# Fitting an antibody to a rhodanese-like domain

How can an antibody grip a surface where oily side chains lie among charged ones? This site on a rhodanese-like domain-containing protein from a Gammaproteobacteria bacterium mixes tryptophans and leucines with acids and arginines. Burying nonpolar surface is generally favorable, but taking water from a charged group carries a cost.

The target sequence is: MTSRLNAYWPRLAGLFLLGVIGFAAHAGEEGESPPSVEGATTIDIPEAQRLHAAGVKFIDVRNPRLFARRHVPGAIHLNLTDDFNLANLSATVGKDEPFVIYCSGITCSRSSDAAAWAVEWGFSQVKYFREGMAGWRDAGLPMVTSDD

The starting antibody Fv is: VH: QVQLVQSGAEVKKPGSSVKVSCKASGGTNSNYVVGWVRQAPGQGLEWVGSVTTVISLTNYARKFQGRVTITADKSSNIAYMELTSLRFEDTAVYYCARSGDPPSLDSPSDYKRELDVWGQGTTVTVSS VL: QSALTQPPSASGSPGQSVTISCTGTYNDDDDDNYVSWYQQHAGKVPKLMIFEVSKRPSGVPDRFSGSKSGNTASLTVSGLQAEDEADYYCSSSRGISFRLVFGGGTKLTVL

Predicted structure:
């Protein structure tokens, strides 16, 4: 007697959502930035730390208030809604030079937007640091803060 | 004066697809964003998605990901929205709308966020 | 379900002022100067009334004004007239790549 389980299982529609969610959930969930950006490389916290230690440039695309409050040491501020454009990015990094784009973390869409535009402008070594400032802070990594 | 003219009303069966066109009258090849907004009977405005025509960059509302494809043909100034696996709740008026031309294609911050020109709407009815 | 919250209805008598709220516009990562308001009369297409929080397109009367404080944007209609009876929607941008969000709408009734 299993026919009523199918009738009362709105989660059979959820099975189709799980299939869609397998890709689209991370790219399309409200409140979460995409897990990847075409043409960019998604990096985790250990890789971000390694690239930072190697002197790779970090581009902070957050608003000025958040940047002033705290940021990755040596990060270059290109506010997405103001200073982030082809001219300023080209003046900051070479087209084939690796660089990291970050914002506040998994709930921030600014870094995925910036990465997509950088790829479209022909930057070939875009590193998308999705976990952002929150991940960096939670890992105990050094920060520049407004008290510095 | 830019006007947006949409394709005519569609009656579709559940599980089928619909493709709505949106042509910019005025013949401009300017770069802009075409947004798609729907309104079910008696309901509010709901964002579907957009295309940034110069780079073919699309963004879809979470609800429509996997079922919607938004494209633009720059040579004809026609944008399209295709919605697949239609359901009864997809019955709505589908609007295309446009933001104004940005002064620079290399400055994403110059793109306007307001939808200042609206198409007349395309009624899509999903019915058995 | 919308991430922007509007009251479902509002009302006023001719000549009064009515304010419609839109909550959820602030996001730590977003620029909150991309709030817009749309008017929709029954059976008509939406019309842009306010953009960038407080700017009016040409042809929109100055009795329509917009403002924002913290997480809440407001549309104020002063000198209320019968033709102001319509549905009003706020919208906010979520990033640069045109991720818009609409409020649920407010039906404004002129008594």
């Amino acid at each position: 007697m299993t026919s009523r389980l199918n009738a009362y299982w709105p989660r059979l529609a959820g099975l189709f959502l799980l299939g869609v969610i397998g890709f689209a959930a991370h790219a399309g969930e409200e409140g979460e930035s995409p897990p990847s950006v075409e043409g960019a490389t998604t990096i985790d916290i250990p890789e971000a730390q390694r690239l930072h230690a190697a002197g790779v440039k970090f581009i902070d695309v957050r608003n000025p208030r958040l940047f002033a409050r705290r940021h990755v040491p040596g990060a270059i501020h290109l506010n997405l809604t103001d200073d982030f454009n082809l001219a300023n990015l080209s003046a900051t990094v070479g087209k084939d030079e690796p660089f990291v784009i970050y914002c506040s973390g998994i709930t921030c869409s600014r870094s995925s937007d910036a990465a997509a535009w950088a790829v479209e402008w022909g930057f070939s070594q875009v590193k998308y640091f999705r976990e952002g400032m929150a991940g960096w802070r939670d890992a105990g990594l050094p920060m520049v803060t407004s008290d510095d | 004066q830019v006007q947006l003219v949409q394709s005519g009303a569609e009656v579709k069966k559940p599980g089928s697809s619909v493709k709505v066109s949106c042509k910019a009258s005025g013949g401009t090849n300017s770069n802009y964003v075409v947004g798609w907004v729907r309104q079910a009977p008696g309901q509010g405005l709901e964002w579907v998605g957009s295309v940034t025509t110069v780079i073919s960059l699309t963004n879809y509302a979470r609800k429509f990901q996997g079922r919607v494809t938004i494209t633009a043909d720059k040579s004809s100034n026609i944008a399209y929205m295709e919605l697949t696996s239609l359901r009864f709740e997809d019955t709505a008026v589908y609007y295309c709308a446009r933001s104004g031309d940005p002064p620079s294609l290399d400055s994403p911050s110059d793109y306007k966020r307001e939808l200042d020109v609206w198409g007349q709407g395309t009624t899509v009815t999903v019915s058995s | 379900q919308s991430a922007l919250t509007q009251p479902p209805s509002a009302s006023g008598s001719p000549g009064q002022s009515v304010t419609i709220s839109c909550t959820g516009t602030y996001n730590d990562d977003d620029d909150d100067n991309y709030v817009s308001w749309y008017q929709q009369h029954a059976g008509k297409v939406p019309k842009l009334m306010i953009f960038e929080v407080s700017k009016r397109p040409s042809g929109v009367p100055d009795r329509f004004s917009g403002s924002k404080s913290g997480n809440t944007a407001s549309l104020t209609v002063s000198g209320l007239q019968a033709e102001d009876e319509a549905d009003y929607y706020c919208s906010s941008s979520r990033g640069i790549s045109f991720r818009l969000v609409f409020g649920g709408g407010t039906k404004l009734t002129v008594l």

Every structure and binding outcome here comes from computational prediction, and none from measurement. Residues are numbered sequentially along each chain. H: and L: mark the antibody's heavy and light chains, and target residues have no prefix. Each mutant is built on and compared with the template, the best design so far.

## 1. H:L105Y

What happens when tyrosine replaces this CDR-H3 leucine?

The mutant ranks lower and is set aside. Leucine only grazes W117, while tyrosine grazes both W117 and W121. Such faint contacts do not explain the drop.

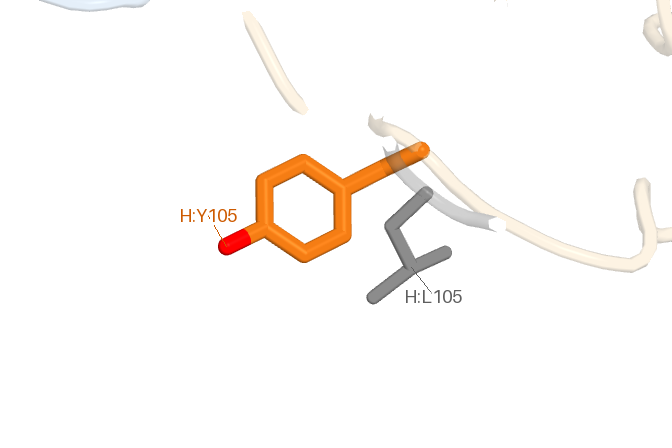
The H:L105Y swap, with the old side chain gray and the new one orange; target residues, blue in close-ups, are too distant to appear here. Dashes in these pictures mark polar contacts in a single prediction; some don't hold up in repeat predictions, and the text doesn't count them.

## 2. H:V54I

How does adding one carbon to this CDR-H2 valine affect the design?

Predicted binding is weaker, so valine stays. Valine has no lasting contact, whereas isoleucine rests against W117. The antibody shifts, gaining a backbone hydrogen bond between H:L105 and W121 but losing one between L:I96 and D113. The rearrangement may cost more than the new contacts return.

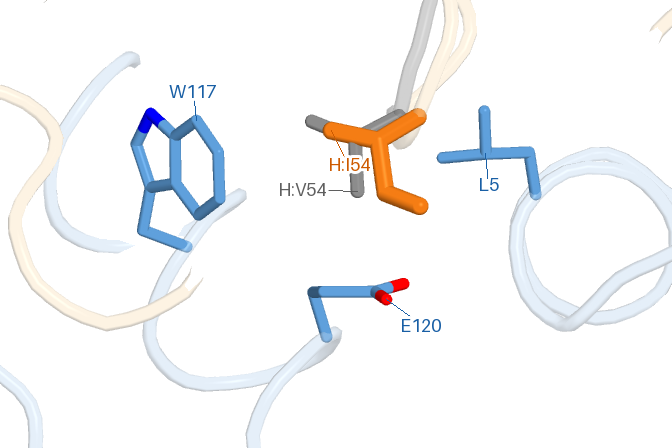
H:V54I with target residues L5, W117 and E120, the old binder overlaid on the new pose.

## 3. H:D106S

What follows from trading a CDR-H3 aspartate for neutral serine?

The swap is expected to reduce affinity and is dropped. Either residue lies against target L86 and shares a backbone-to-backbone hydrogen bond with it, so the contacts leave the result unexplained. Since the pose moves, aspartate may help set the loop's shape.

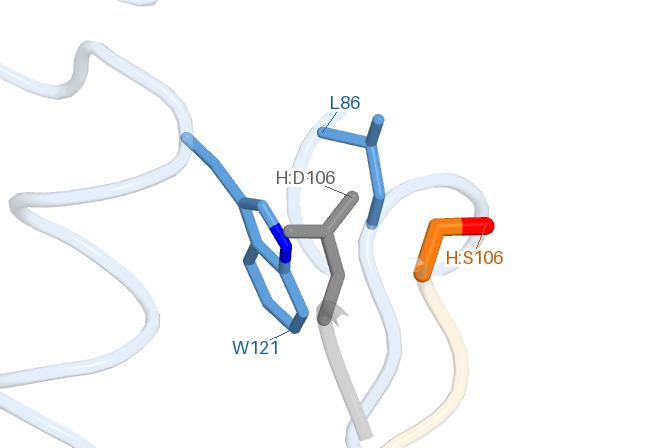
H:D106S with target residues L86 and W121, the old binder overlaid on the new pose.

## 4. H:Y111N and L:G95F

Suppose CDR-H3 loses an aromatic ring while CDR-L3 gains one. How does the pair fare?

It ranks higher and becomes the template. H:Y111 leans on W117, but asparagine there makes no steady contact. L:G95 only brushes S109 and D113, while phenylalanine settles against S109.

In the shifted pose, H:L105 gains a backbone hydrogen bond to W121, L:D29 lets go of S104 and C108, and L:I96 loses its packing against D113. This mutant alone cannot tell us which swap helps.

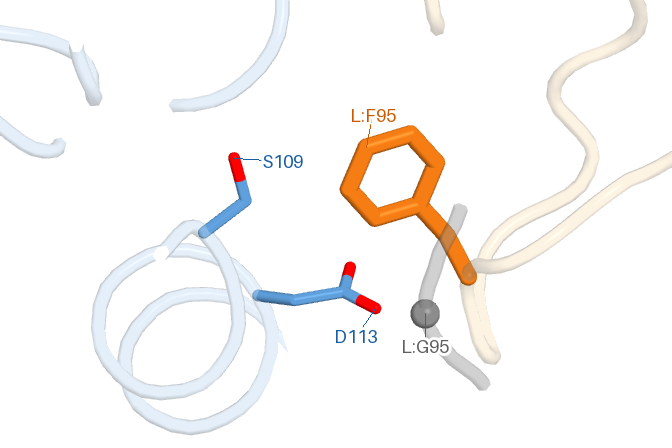
L:G95F beside target residues S109 and D113.

## 5. L:D29T

What is the effect of threonine in place of this CDR-L1 aspartate?

Predicted binding weakens, and the template stands. Aspartate hydrogen-bonds to N63 and engages R110 through packing and a backbone hydrogen bond. Threonine makes only a backbone hydrogen bond to N63, although the shifted pose restores the packing of L:I96 against D113. A negative side chain plausibly suits the neighborhood of positive R110 better.

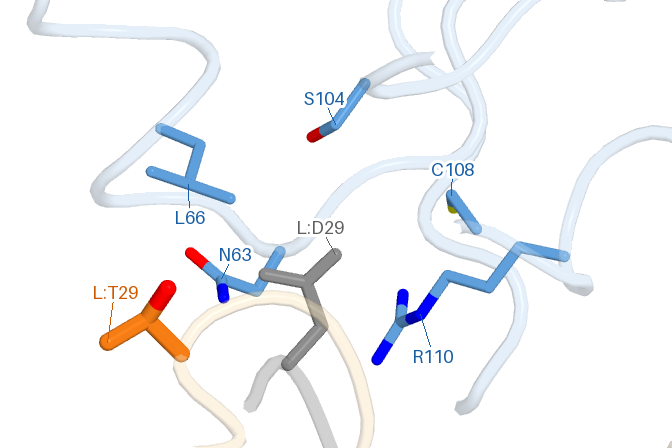
L:D29T among target residues N63, L66, S104, C108 and R110.

## 6. H:I55A

How does the design respond when this CDR-H2 isoleucine becomes alanine?

It ranks lower, so isoleucine is retained. Isoleucine covers the helical residues W117 and E120, whereas alanine scarcely reaches A116. H:R62 gains a salt bridge to E29 as the pose adjusts, apparently too little to repay the lost packing.

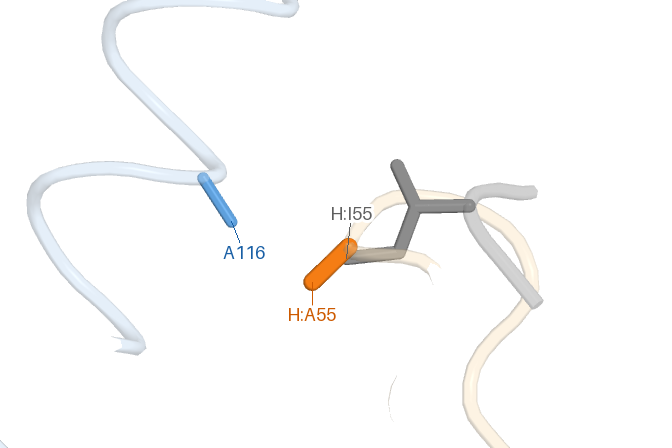
H:I55A with target residue A116, the old binder overlaid on the new pose.

## 7. H:S109T

What does an added methyl group do at this CDR-H3 serine?

Predicted binding is far weaker, and the swap is discarded. Serine sits against T81 in a target loop, and threonine touches D82 as well. The antibody moves, and although L:D29 regains its hydrogen bond to S104, H:L57 and L:I96 lose their packing against W117. The branched side chain may pry the antibody away from that tryptophan.

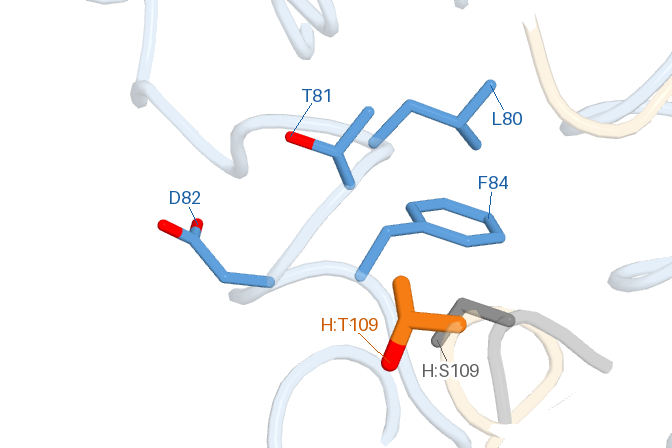
H:S109T beside target residues L80, T81, D82 and F84.

## 8. H:S109L

And what does leucine do at the same position?

This mutant ranks far lower, so serine remains. Serine has a defined place against T81, but with leucine the antibody cannot be placed reliably, leaving no contacts to interpret. Both replacements are larger than serine, which suggests that room is limited.

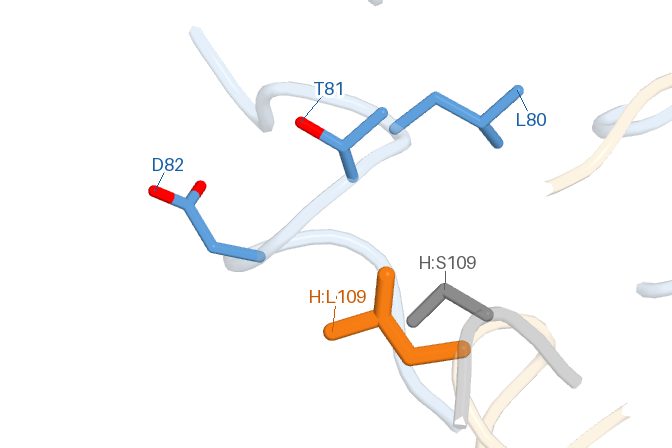
H:S109L beside target residues L80, T81 and D82.

## 9. L:I96K

What comes of exchanging this CDR-L3 isoleucine for positively charged lysine?

The swap is expected to reduce affinity sharply and is not kept. Isoleucine nestles among target L80, F84 and W117 and makes a backbone hydrogen bond to D113. Lysine holds no steady contact, and the altered pose brings L:F95 against T81. Despite the nearby acid, this hydrophobic cluster seems a poor place for a charge.

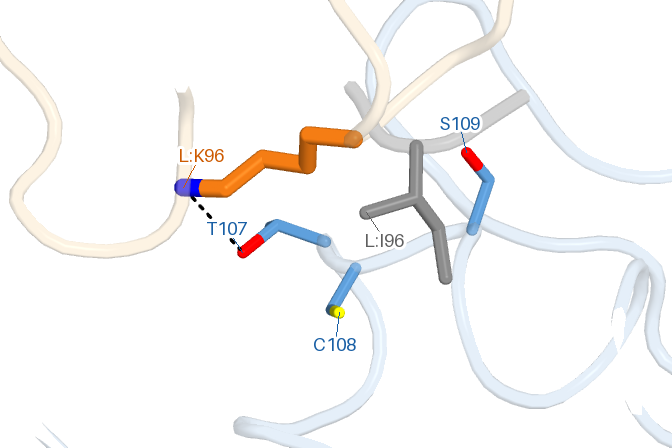
L:I96K with target residues T107, C108 and S109, the old binder overlaid on the new pose.

## 10. H:T58W

Where does a mutant with tryptophan at this CDR-H2 position rank?

It ranks lower, leaving the template unchanged. Threonine has no regular partner on the target, and tryptophan merely skims A27. As the pose shifts, H:V54 meets W117, L:D29 bonds to S104 and L:I96 presses against D113, but H:L57 leaves W117. These mixed changes give no clear cause.

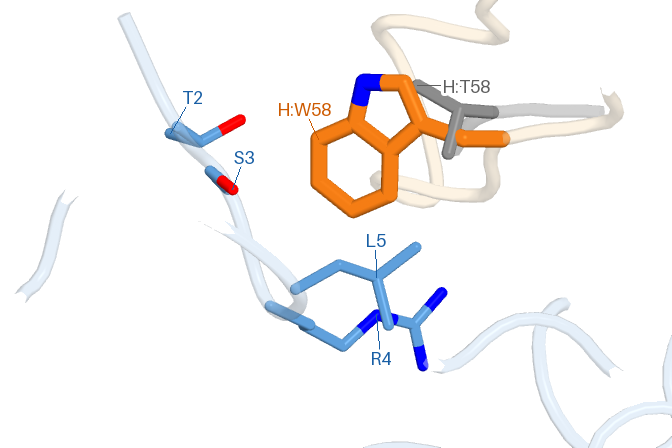
H:T58W with target residues T2, S3, R4 and L5, the old binder overlaid on the new pose.

## 11. L:F95G

What happens if this CDR-L3 position returns to glycine?

Predicted binding is stronger, and the mutant becomes the template. Phenylalanine's contact with S109 gives way to glycine's light touch on target L80 and D113. In the new pose, L:I96 fits against D113, while L:N27 rests on T107 and hydrogen-bonds to its backbone. Glycine may give the loop freedom to settle.

Only H:Y111N now differs from the start, so that swap earns the credit for mutant 4. Why it helps is unclear, since asparagine makes no steady contact in that mutant.

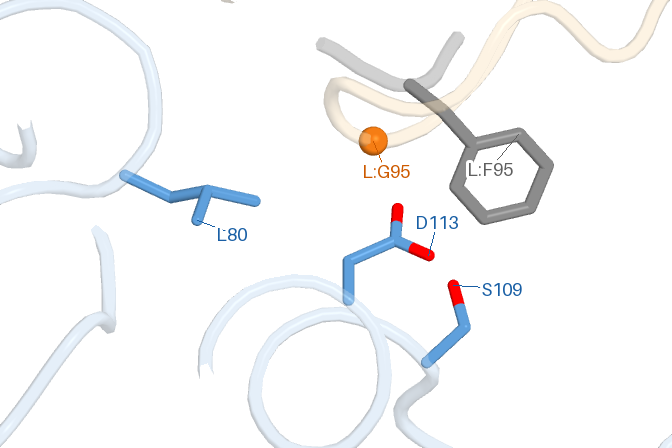
L:F95G beside target residues L80, S109 and D113.

## 12. H:S107N

How does asparagine compare with serine at this CDR-H3 position?

The two rank about the same, and the template keeps serine. Serine hardly reaches N85, whereas asparagine lies against it and forms a hydrogen bond. With the pose shifted, H:S109 also bonds to the backbone of T81, while L:N27 loses its packing with T107. The new hydrogen bonds may simply replace bonds to water.

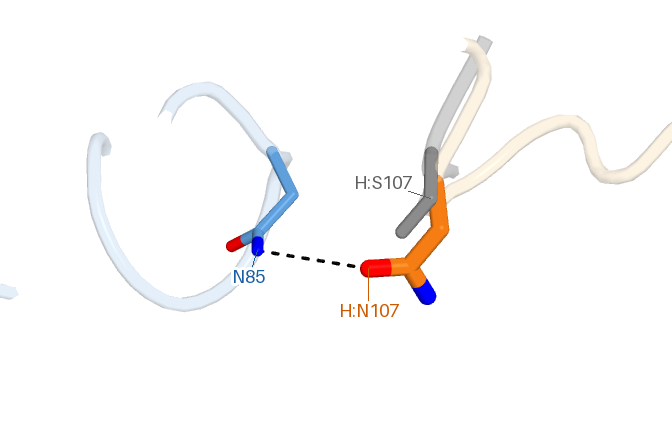
H:S107N beside target residue N85.

## 13. L:S97L

What results when nonpolar leucine replaces this CDR-L3 serine?

The swap is expected to enhance affinity and joins the template. Serine makes side-chain and backbone hydrogen bonds to D113. Leucine gives these up and lies along the helix, across D113, A116 and W117.

The shifted pose adds backbone hydrogen bonds between L:D28 and N63 and between L:I96 and W117, while L:N27 stops resting on T107. Covering the helix's nonpolar surface appears to be worth more than serine's polar contacts.

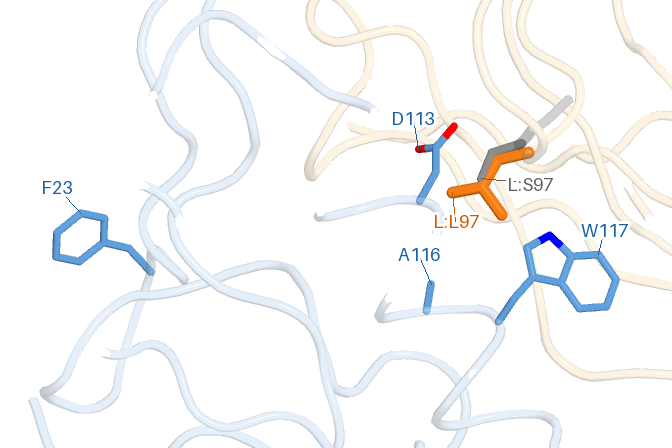
L:S97L among target residues F23, D113, A116 and W117.

## 14. L:F98L and L:L100M

How do two hydrophobic-for-hydrophobic swaps in CDR-L3 play out together?

The mutant ranks far lower, and neither swap is kept. Neither position steadily touches the target, before or after. Yet the pose changes: H:R62 loses its hydrogen bonds to the backbone of E29 and E32, and L:D28 loses its bond to N63. These positions may support the loop or the pairing of the two chains, though the effects of the swaps cannot be separated.

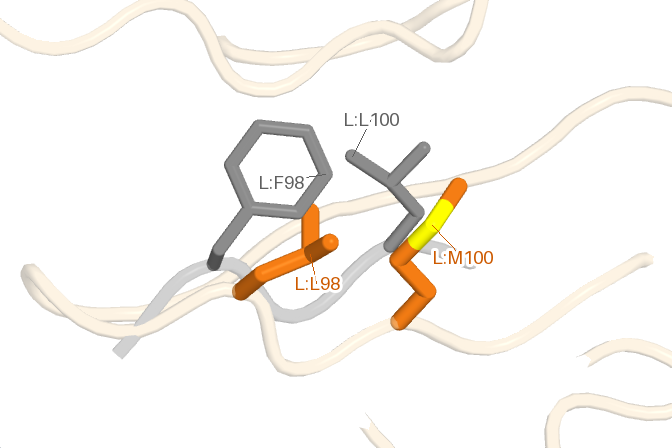
L:F98L and L:L100M, with no target residue near enough to draw.

## What this target wants from a binder

Mutant 13 is the best design overall. It carries H:Y111N and L:S97L, ranks far higher than the start and has a confidently predicted interface.

Its sequence is: VH: QVQLVQSGAEVKKPGSSVKVSCKASGGTNSNYVVGWVRQAPGQGLEWVGSVTTVISLTNYARKFQGRVTITADKSSNIAYMELTSLRFEDTAVYYCARSGDPPSLDSPSDNKRELDVWGQGTTVTVSS VL: QSALTQPPSASGSPGQSVTISCTGTYNDDDDDNYVSWYQQHAGKVPKLMIFEVSKRPSGVPDRFSGSKSGNTASLTVSGLQAEDEADYYCSSSRGILFRLVFGGGTKLTVL

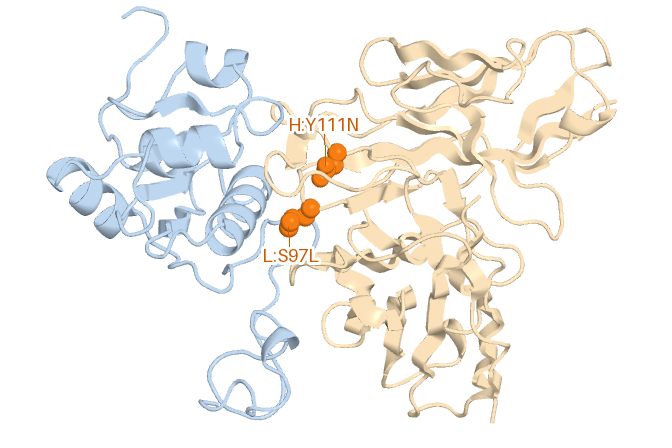
The final complex, with the target pale blue, the binder pale orange and side chains that differ from the start as orange spheres.

The predictions favor aliphatic side chains around W117, supplied by H:I55, H:L57, H:P108, L:I96 and L:L97, with L:I96 also reaching target L80 and F84. They prefer small residues at H:S109 and L:G95, and asparagine over tyrosine at H:111.

Polar contacts complete the modelled interface. L:D29 bonds to S104 beside R110, L:R99 forms a salt bridge with D113, and framework residue H:R62 holds the backbone around E29. Backbone hydrogen bonds also link H:L105 to W121, H:D106 to target L86 and L:D28 to N63. Aspartate is favored over the neutral replacements tried at L:29 and H:106.

The predictions argue against putting lysine at L:96, trimming H:I55, enlarging H:S109 or changing L:F98 and L:L100 together. They also disfavor the extra bulk tried at H:V54, H:L105 and H:T58. An added contact is best judged by what happens to the rest of the interface.